Side-chain edits in a minibinder against ribulose phosphate epimerase

The starting design was an 85-residue helical minibinder that rested its first and third helices against ribulose phosphate epimerase from Pseudomonadota. None of the binders described here was made or assayed, and all structures and binding effects are predictions.

Target sequence: MTRAVAKGTKSHTGGCLCGAIRFEAQGPAGKPHTCSCKLCQRHSGALTVAWVEFPKEAVAWIGPGGAPSTYRSSDYSSRAFCGTCGGTIGAIDDAPVVALVLGGFDKTSAADLIPVSHSYRGGRPKWWHVECVKPTAE

Starting binder sequence: DEQHRRENEEYQQQLKNYLRELEQNAQGLNQDDRDRLQRELQNIRRQLYQQQGGQQKSLDQLDVIQQQLEDTRAKIRRRASEQSQ

Here is the predicted structure of the unmutated complex.
């Protein structure tokens, strides 16, 4: 039996461009990763998208527009977006998981948001490079 | 070119780790579901570990394997949820 994440721990906030869709996600983010699959690219307009996951019960939709609009994108998941401004929000799986794109987060520097894996790397054009400067070793 | 080879090696290792995670998760299913899904995972393992004259798999080939793992993960998660009812 899965227990809910305790309230009062780490909290993440974010939303769409216009502010109609806002979320509060409790607890540490899970499975931080990037994805360059075709669905991610077409949903966001970006060549790669950074994602995190939360248990569905850990995410509250707190904006004046309520919960995001959805589009059924597969047998197990729906893409979430703001119906007013079109802003990409995430994906809502049939399993009790909500995935959120990092571009919607108010703050993105937290350690639990740093991608640890990179999916569908073949979806990036060969000319596409994003170089991260590695920290200098101490 | 060296960067391309390094990226490919990292991607292969990520997929191997992902496969092991799914193999472990499938062990928690009832016997019928476990046997079926472990066979699916074994087929993916053969594809991922298959050598082709020493050549690395292309990123596109690895994306196909990625998709297979995602599809199998969805099946495992669905069956695990049904068992917890």
């Amino acid at each position: 039996m899965t227990r809910a994440v305790a309230k009062g721990t780490k909290s993440h906030t974010g939303g769409c461009l216009c502010g109609a869709i806002r979320f509060e996600a409790q607890g540490p983010a899970g499975k931080p990763h990037t994805c360059s699959c075709k669905l991610c690219q077409r949903h966001s307009g970006a060549l790669t998208v950074a994602w995190v996951e939360f248990p569905k019960e850990a995410v509250a939709w707190i904006g004046p527009g309520g919960a995001p609009s959805t589009y059924r994108s597969s047998d197990y998941s729906s893409r979430a977006f703001c119906g007013t401004c079109g802003g990409t929000i995430g994906a809502i799986d049939d399993a009790p998981v909500v995935a959120l794109v990092l571009g919607g987060f108010d703050k993105t520097s937290a350690a639990d948001l740093i991608p640890v894996s990179h999916s569908y790397r073949g979806g990036r054009p060969k000319w596409w490079h994003v170089e991260c400067v590695k920290p200098t070793a101490e | 070119d060296e960067q391309h080879r390094r990226e490919n090696e990292e991607y292969q290792q990520q997929l191997k780790n992902y496969l092991r995670e799914l193999e472990q998760n499938a062990q928690g299913l009832n016997q019928d579901d476990r046997d079926r899904l472990q066979r699916e995972l074994q087929n993916i393992r053969r594809q991922l570990y298959q050598q082709q004259g020493g050549q690395q798999k292309s990123l596109d080939q690895l994306d196909v394997i990625q998709q297979q793992l995602e599809d199998t993960r969805a099946k495992i998660r669905r069956r695990a949820s049904e068992q917890s009812q």

Both helices converged on the target segment from Ser117 to Arg124. From helix 1, binder Glu7, Glu10, Tyr11 and Gln14 surrounded target Arg121. From helix 3, binder Asp63 hydrogen-bonded to the backbone of target Arg121, Gly122 and Gly123, while binder Gln66, Gln67 and Glu70 lay against target Tyr120. Each variant edited the best binder so far, called the working design.

The first variant carried Gln14Glu in helix 1. The glutamine had rested on target Ser117 and hydrogen-bonded to Arg121 and the backbone of His118. The modelled interface improved, and the edit was kept. Glutamate preserved the Ser117 and His118 contacts and formed a salt bridge with Arg121, so the gain probably came from adding a complementary charge with little change in shape.

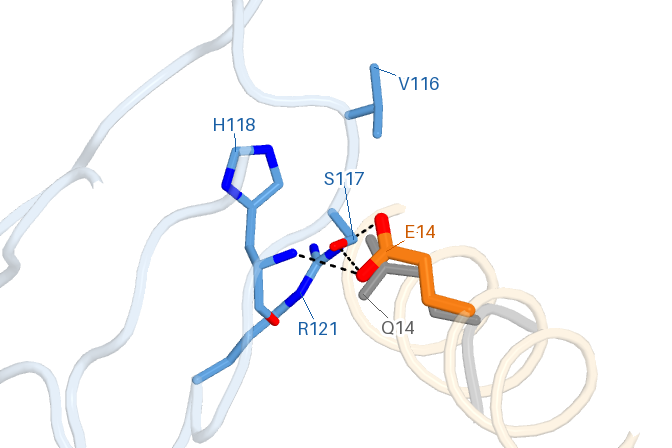
Gln14Glu is shown near target Ser117, His118 and Arg121, with the old side chain in gray, the new one in orange and target residues in blue. The close-ups each come from a single predicted structure, whose polar contacts are dashed; the description keeps to bonds found in a majority of the models.

Glu10Arg, one helical turn away, replaced a glutamate that formed a salt bridge with target Arg121. The edit was predicted to be very harmful and was dropped. The binder could no longer be placed reliably on the target. A likely cause was that an attraction to Arg121 had become a repulsion.

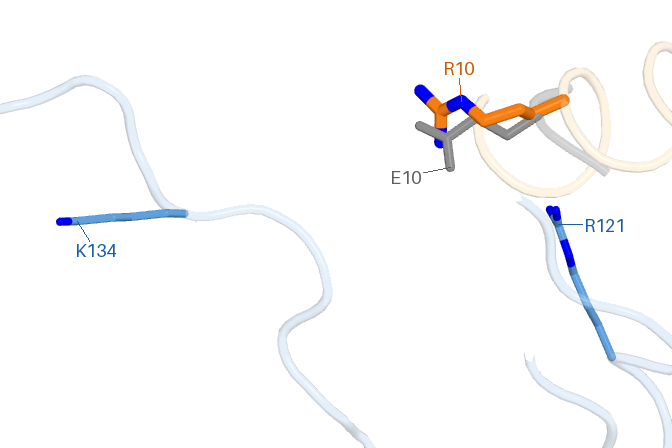
Glu10Arg is shown with target Arg121 and Lys134.

Arg20Gln/Glu21Gln/Gly54Gln changed two residues in helix 1 and one in a loop. Of these, only Glu21 had a steady contact, a salt bridge with target Lys31. The modelled interaction became much weaker, and the working design was retained. No dependable binding geometry emerged. Losing the bridge or the flexibility of the loop glycine might have mattered, but the three edits could not be separated.

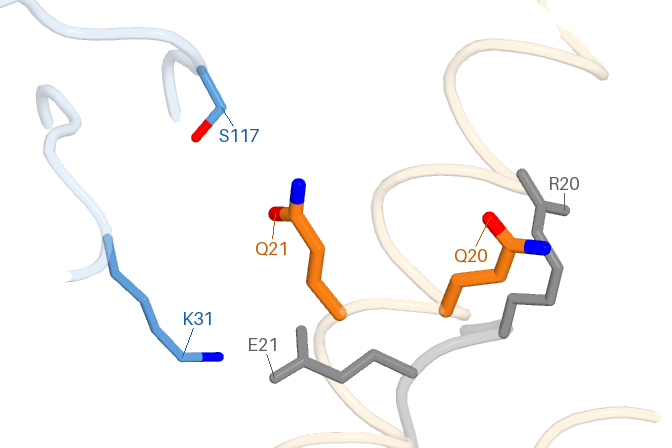
Glu21Gln and Arg20Gln are overlaid on the earlier design's pose, near target Lys31 and Ser117.

Ser81Trp lay near the end of helix 3, where the serine had made no lasting contact with the target. This edit was predicted to be helpful and joined Glu14 in the working design. The tryptophan lay against target Pro96, and binder Arg77 gained a salt bridge with target Glu53. Aromatic rings fit well against proline, and the larger side chain plausibly anchored this end of the helix.

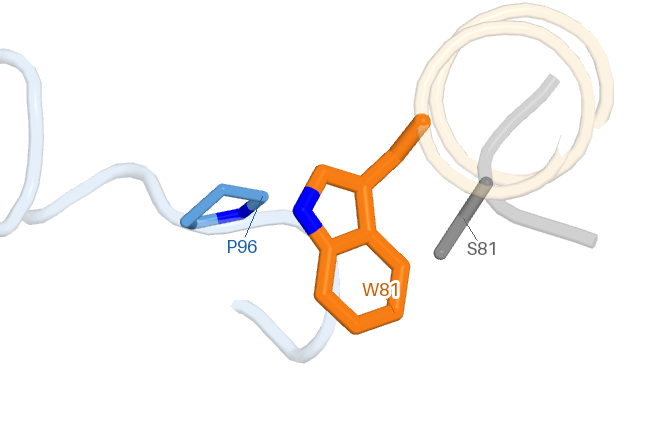
Ser81Trp is shown beside target Pro96.

The next variant combined Glu21Gln/Gln66His/Trp81His. Binder Gln66 had touched target Ser119 and Tyr120, and binder Trp81 had covered target Pro96, while Glu21 had no steady partner in the current model. The modelled interface deteriorated sharply, and none of the edits was kept. With the binder's placement uncertain, new contacts could not be assigned. Disturbing two contact sites on helix 3 may have been responsible, although Glu21Gln, shared with the earlier triple variant, could also have contributed.

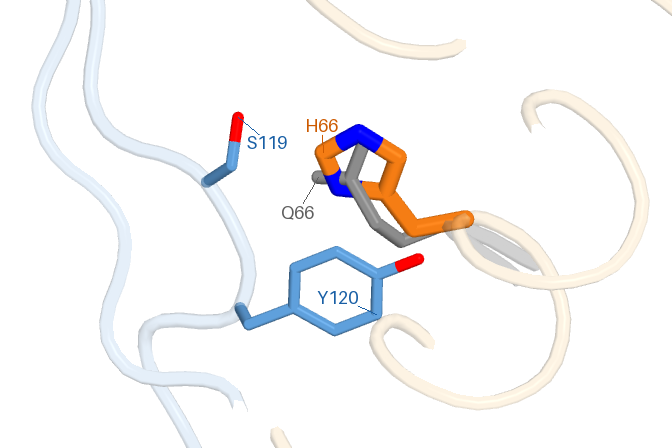
Gln66His is shown with target Ser119 and Tyr120.

Glu70Asp shortened an acidic side chain in helix 3 that had leaned on target Tyr120. The modelled interaction got stronger, and Asp70 was carried forward. The aspartate formed a hydrogen bond with Tyr120. Since the charge was unchanged, the shorter reach probably positioned the carboxylate better for the tyrosine hydroxyl.

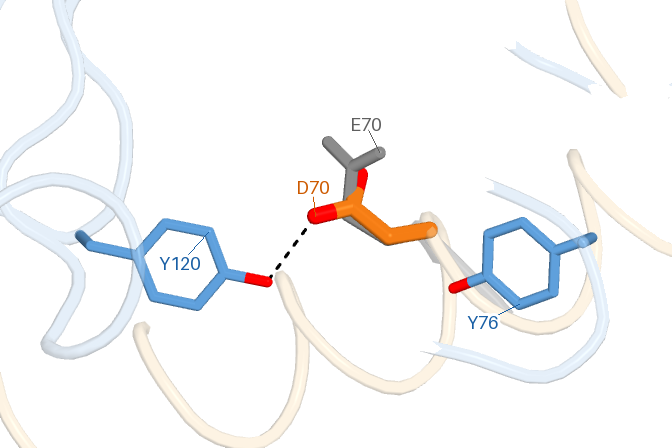
Glu70Asp is shown with target Tyr76 and Tyr120.

Glu14Ile replaced the helix 1 glutamate that contacted target Ser117, the His118 backbone and Arg121. A large deterioration of the modelled interface followed, so Glu14 stayed. Isoleucine still touched Ser117 but made neither the hydrogen bond nor the salt bridge, and binder Glu7 also lost its bridge to Arg121. The order at position 14, glutamate ahead of both glutamine and isoleucine, suggested that the site rewarded a hydrogen-bond acceptor with a negative charge.

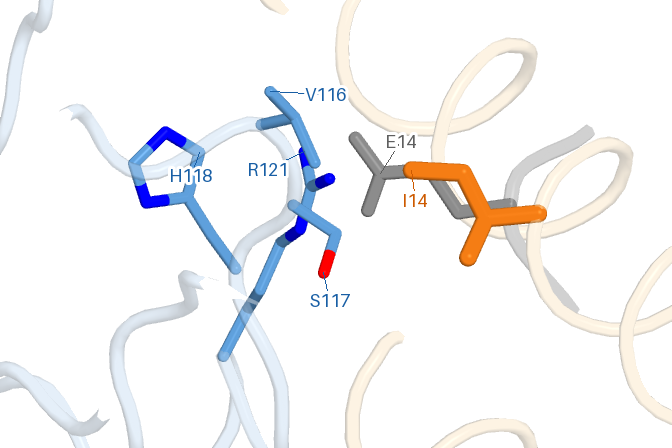
Glu14Ile is shown near target Ser117, His118 and Arg121.

Leu59Lys altered a residue early in helix 3 that rested on target Arg121 in the working design. It was predicted to be harmful and was set aside. The lysine touched both Arg121 and Gly122, but binder Glu7 lost its salt bridge and packing with Arg121. An added positive charge so near this arginine may have unsettled its pairing with the binder's acids.

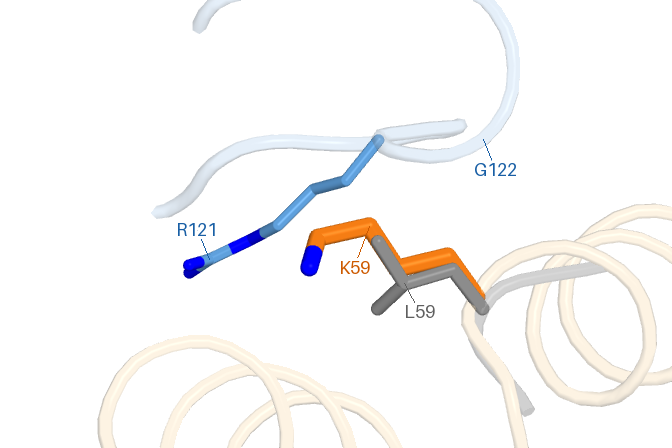
Leu59Lys is shown with target Arg121 and Gly122.

Asp70Met exchanged the aspartate that hydrogen-bonded to target Tyr120 for a longer, nonpolar residue. The modelled interaction weakened, and Asp70 remained. Methionine lay against Tyr120 without that bond, while binder Gln66 gained hydrogen bonds to target Ser119 and the Tyr120 backbone. Both methionine and glutamate had thus offered only packing at position 70, which supported the inference that aspartate's advantage was its hydrogen bond.

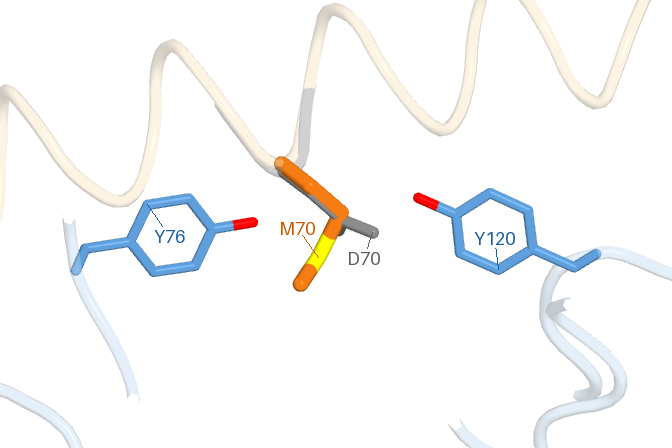
Asp70Met is shown with target Tyr76 and Tyr120.

Glu7Leu changed a helix 1 residue that lay along target Arg121 and formed salt bridges with both Arg121 and Arg124. The modelled interface deteriorated, and the edit was not adopted. Only the hydrogen bond from the binder's backbone to Arg121 survived at this position. The loss of charge pairing with the two arginines was the simplest explanation.

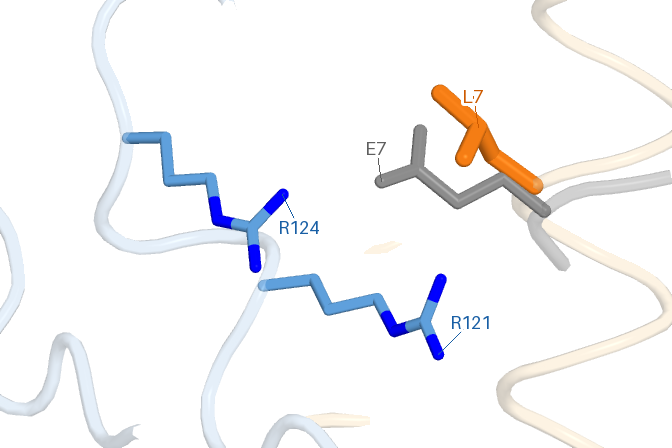
Glu7Leu is shown with target Arg121 and Arg124.

Val64Arg/Asp71Phe/Gln83Glu fell entirely within helix 3. Asp71 had only grazed target Tyr76, and the other two residues had no steady contacts. Together the edits were predicted to be harmless but of no benefit, and the working design stood. Phe71 settled against Tyr76 and binder Leu59 reached target Gly122, but binder Gln67 lost its hydrogen bond to target Tyr120. These changes may have offset one another, or each may have mattered little.

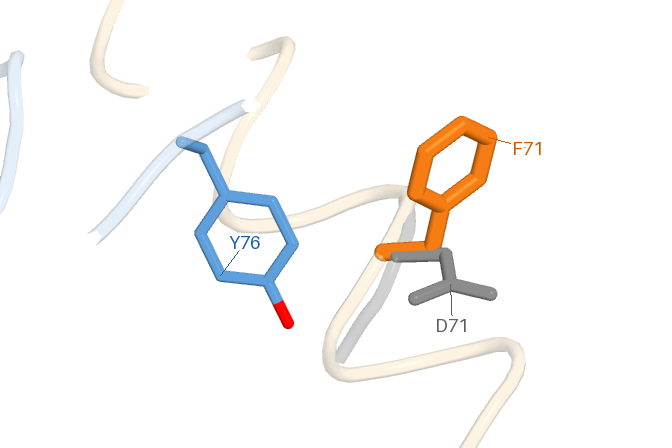
Asp71Phe is shown beside target Tyr76.

Glu21Ile removed the helix 1 carboxylate that, in the current model, again paired with target Lys31. The modelled interaction was essentially unchanged, and the edit was not kept. Isoleucine found no stable partner, binder Arg73 came to rest on Lys31, and binder Arg77 lost its bridge to target Glu53. The intermittent Glu21 bridge therefore appeared dispensable, making its loss alone an unlikely explanation for the two variants containing Glu21Gln.

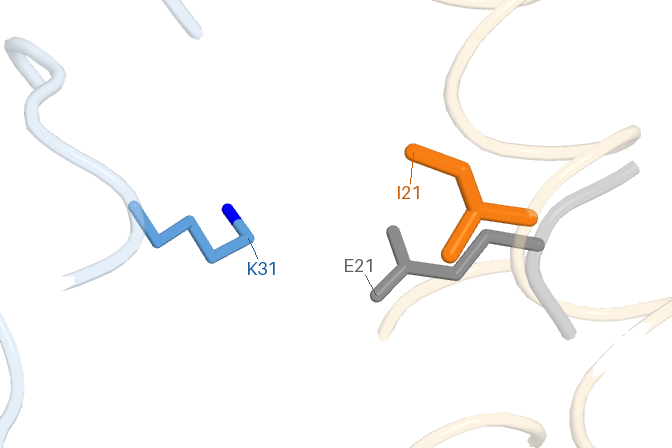
Glu21Ile is shown beside target Lys31.

Tyr11Arg replaced a helix 1 tyrosine that lay against target Arg121 and hydrogen-bonded to the backbone of target Tyr120. The modelled interaction became far weaker, and the tyrosine was retained. The new arginine still touched Arg121, but it brought like charges together and lacked the hydrogen bond. Binder Glu7 and Glu14 lost contacts as well, suggesting that the disturbance spread along the helix.

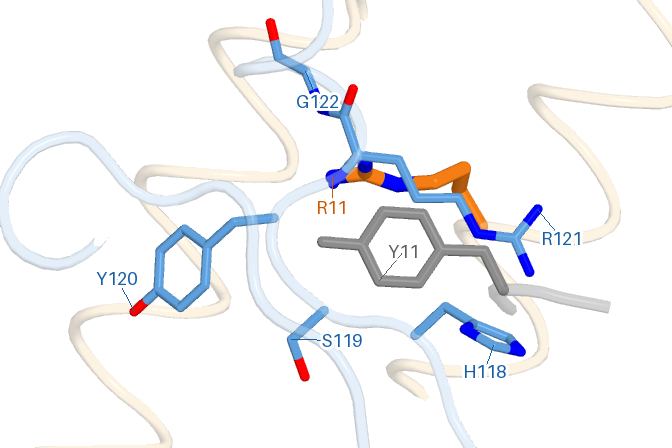
Tyr11Arg is shown with the target segment from His118 to Gly122.

Arg73His edited a helix 3 residue that had formed a salt bridge with target Glu53. The predicted effect was neutral, leaving the working design as it was. Histidine gave up the bridge and merely brushed target Lys31, while binder Gln66 gained a hydrogen bond to target Ser119. The bridge may have been redundant, since binder Arg77 also paired with Glu53.

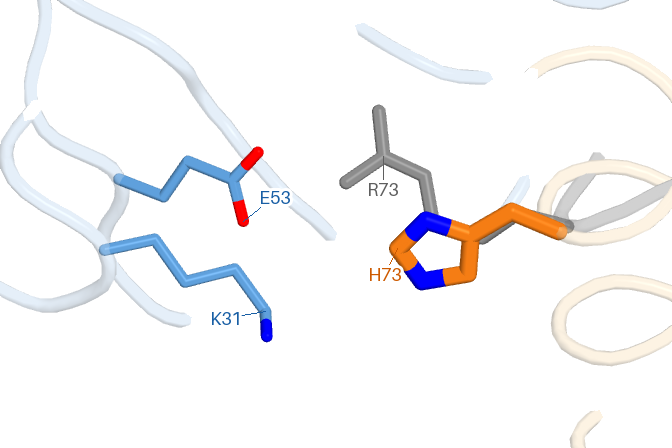
Arg73His is shown with target Lys31 and Glu53.

Gln67Asp put a shorter, charged side chain in place of a helix 3 glutamine that hydrogen-bonded to target Tyr120. It was predicted to be severely harmful and was discarded. The model gave no trustworthy arrangement of the complex, so contacts could not establish the cause. Aspartate may have fallen short of Tyr120, or crowded negative charge between binder Asp63 and Asp70.

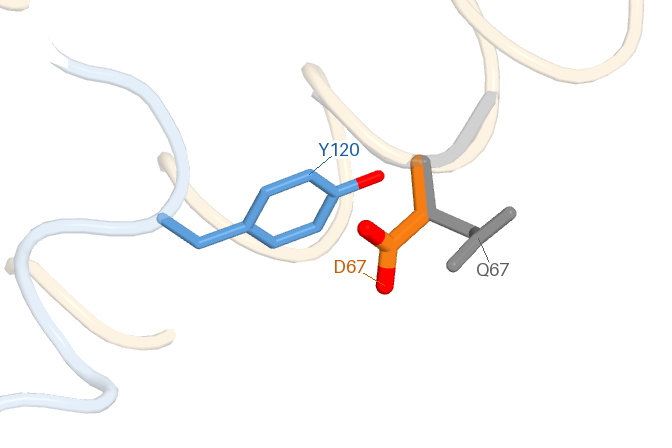
Gln67Asp is overlaid on the earlier design's pose, beside target Tyr120.

Arg73Leu/Ala74Met/Arg77Trp made the later part of helix 3 more hydrophobic. Both arginines had paired with target Glu53, Arg77 had also engaged target Asp93 and Val97, and Ala74 had sat against target Tyr76. The modelled interface deteriorated greatly, and the variant was rejected. The binder shifted, with Leu73 out of steady contact, Met74 on Tyr76 and Trp77 across target Asp94, Ala95 and Pro96, while binder Trp81 left Pro96. Lost salt bridges and added bulk were both plausible causes, and no single edit could be blamed.

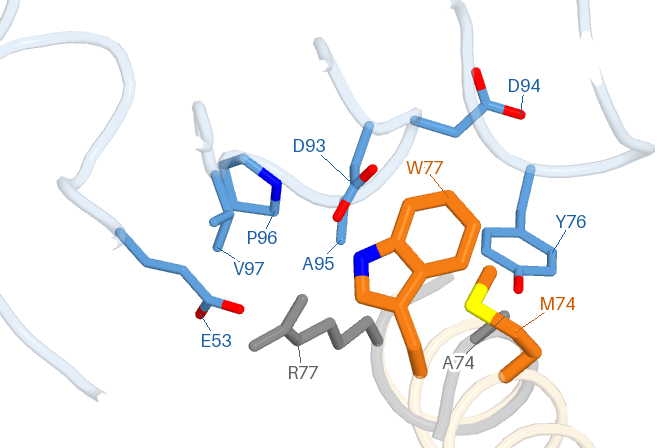
Arg77Trp and Ala74Met are shown with target Glu53, Tyr76 and the stretch from Asp93 to Val97.

His4Glu/Asp60Lys/Asp71Glu changed three residues at the margins of the interface. His4 in helix 1 had no steady partner, and in helix 3 Asp60 and Asp71 had only skimmed target Gly122 and Tyr76, respectively. The modelled interface improved, and all three edits were kept. Lys60 lay against Gly122 and hydrogen-bonded to its backbone, Glu4 just reached target Lys126, and Glu71 had no lasting contact. Binder Glu7 lost its backbone hydrogen bond to target Arg121. Lys60 made the clearest new contact, but its contribution was not isolated.

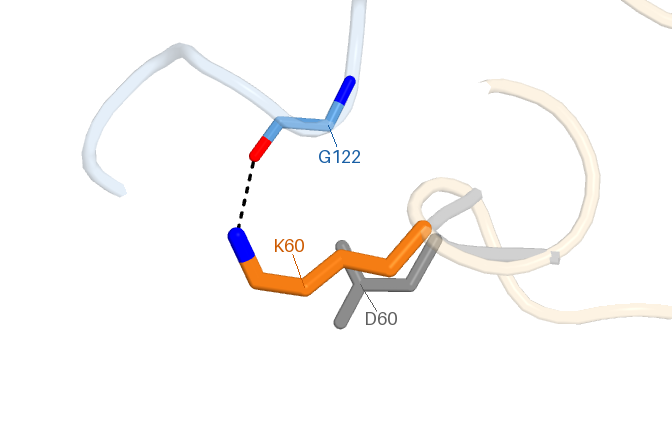
Asp60Lys is shown beside target Gly122.

That variant was the best design overall. It differed from the start by His4Glu/Gln14Glu/Asp60Lys/Glu70Asp/Asp71Glu/Ser81Trp, and its confidently modelled interface was greatly improved.

Final binder sequence: DEQERRENEEYQQELKNYLRELEQNAQGLNQDDRDRLQRELQNIRRQLYQQQGGQQKSLKQLDVIQQQLDETRAKIRRRAWEQSQ

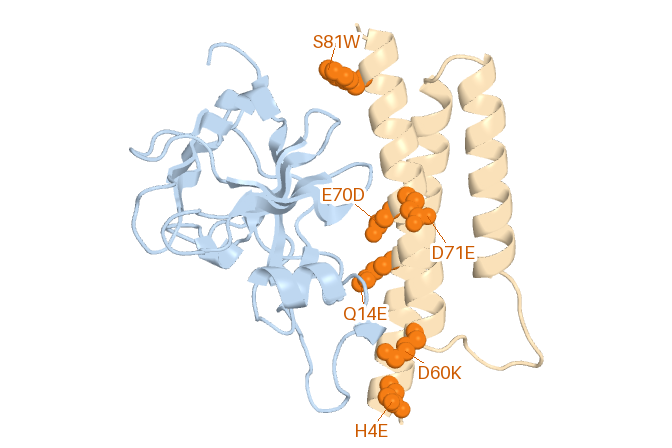
The final complex is shown with the target in pale blue, the binder in pale orange and side chains that differ from the start as orange spheres.

Overall, the predictions favored a binder that surrounds target Arg121 with glutamates at positions 7, 10 and 14 and a tyrosine at 11. Along target Tyr120, they favored the hydrogen-bonding side chains of binder Gln67 and Asp70. Binder Asp63 held the adjacent target backbone, although it was never varied. Farther along helix 3, tryptophan at 81 suited target Pro96, and the best design kept Arg77 opposite target Glu53 and Asp93. Lysine at 60 was supported only as part of a combined edit, while positions 21 and 73 each tolerated a substitution that removed a salt bridge.

The predictions disfavored positive charge at binder positions 10, 11 and 59, all close to target Arg121, and nonpolar replacements at 7, 14 and 70. They also argued against aspartate at 67 and against placing large hydrophobic residues at 73, 74 and 77 together.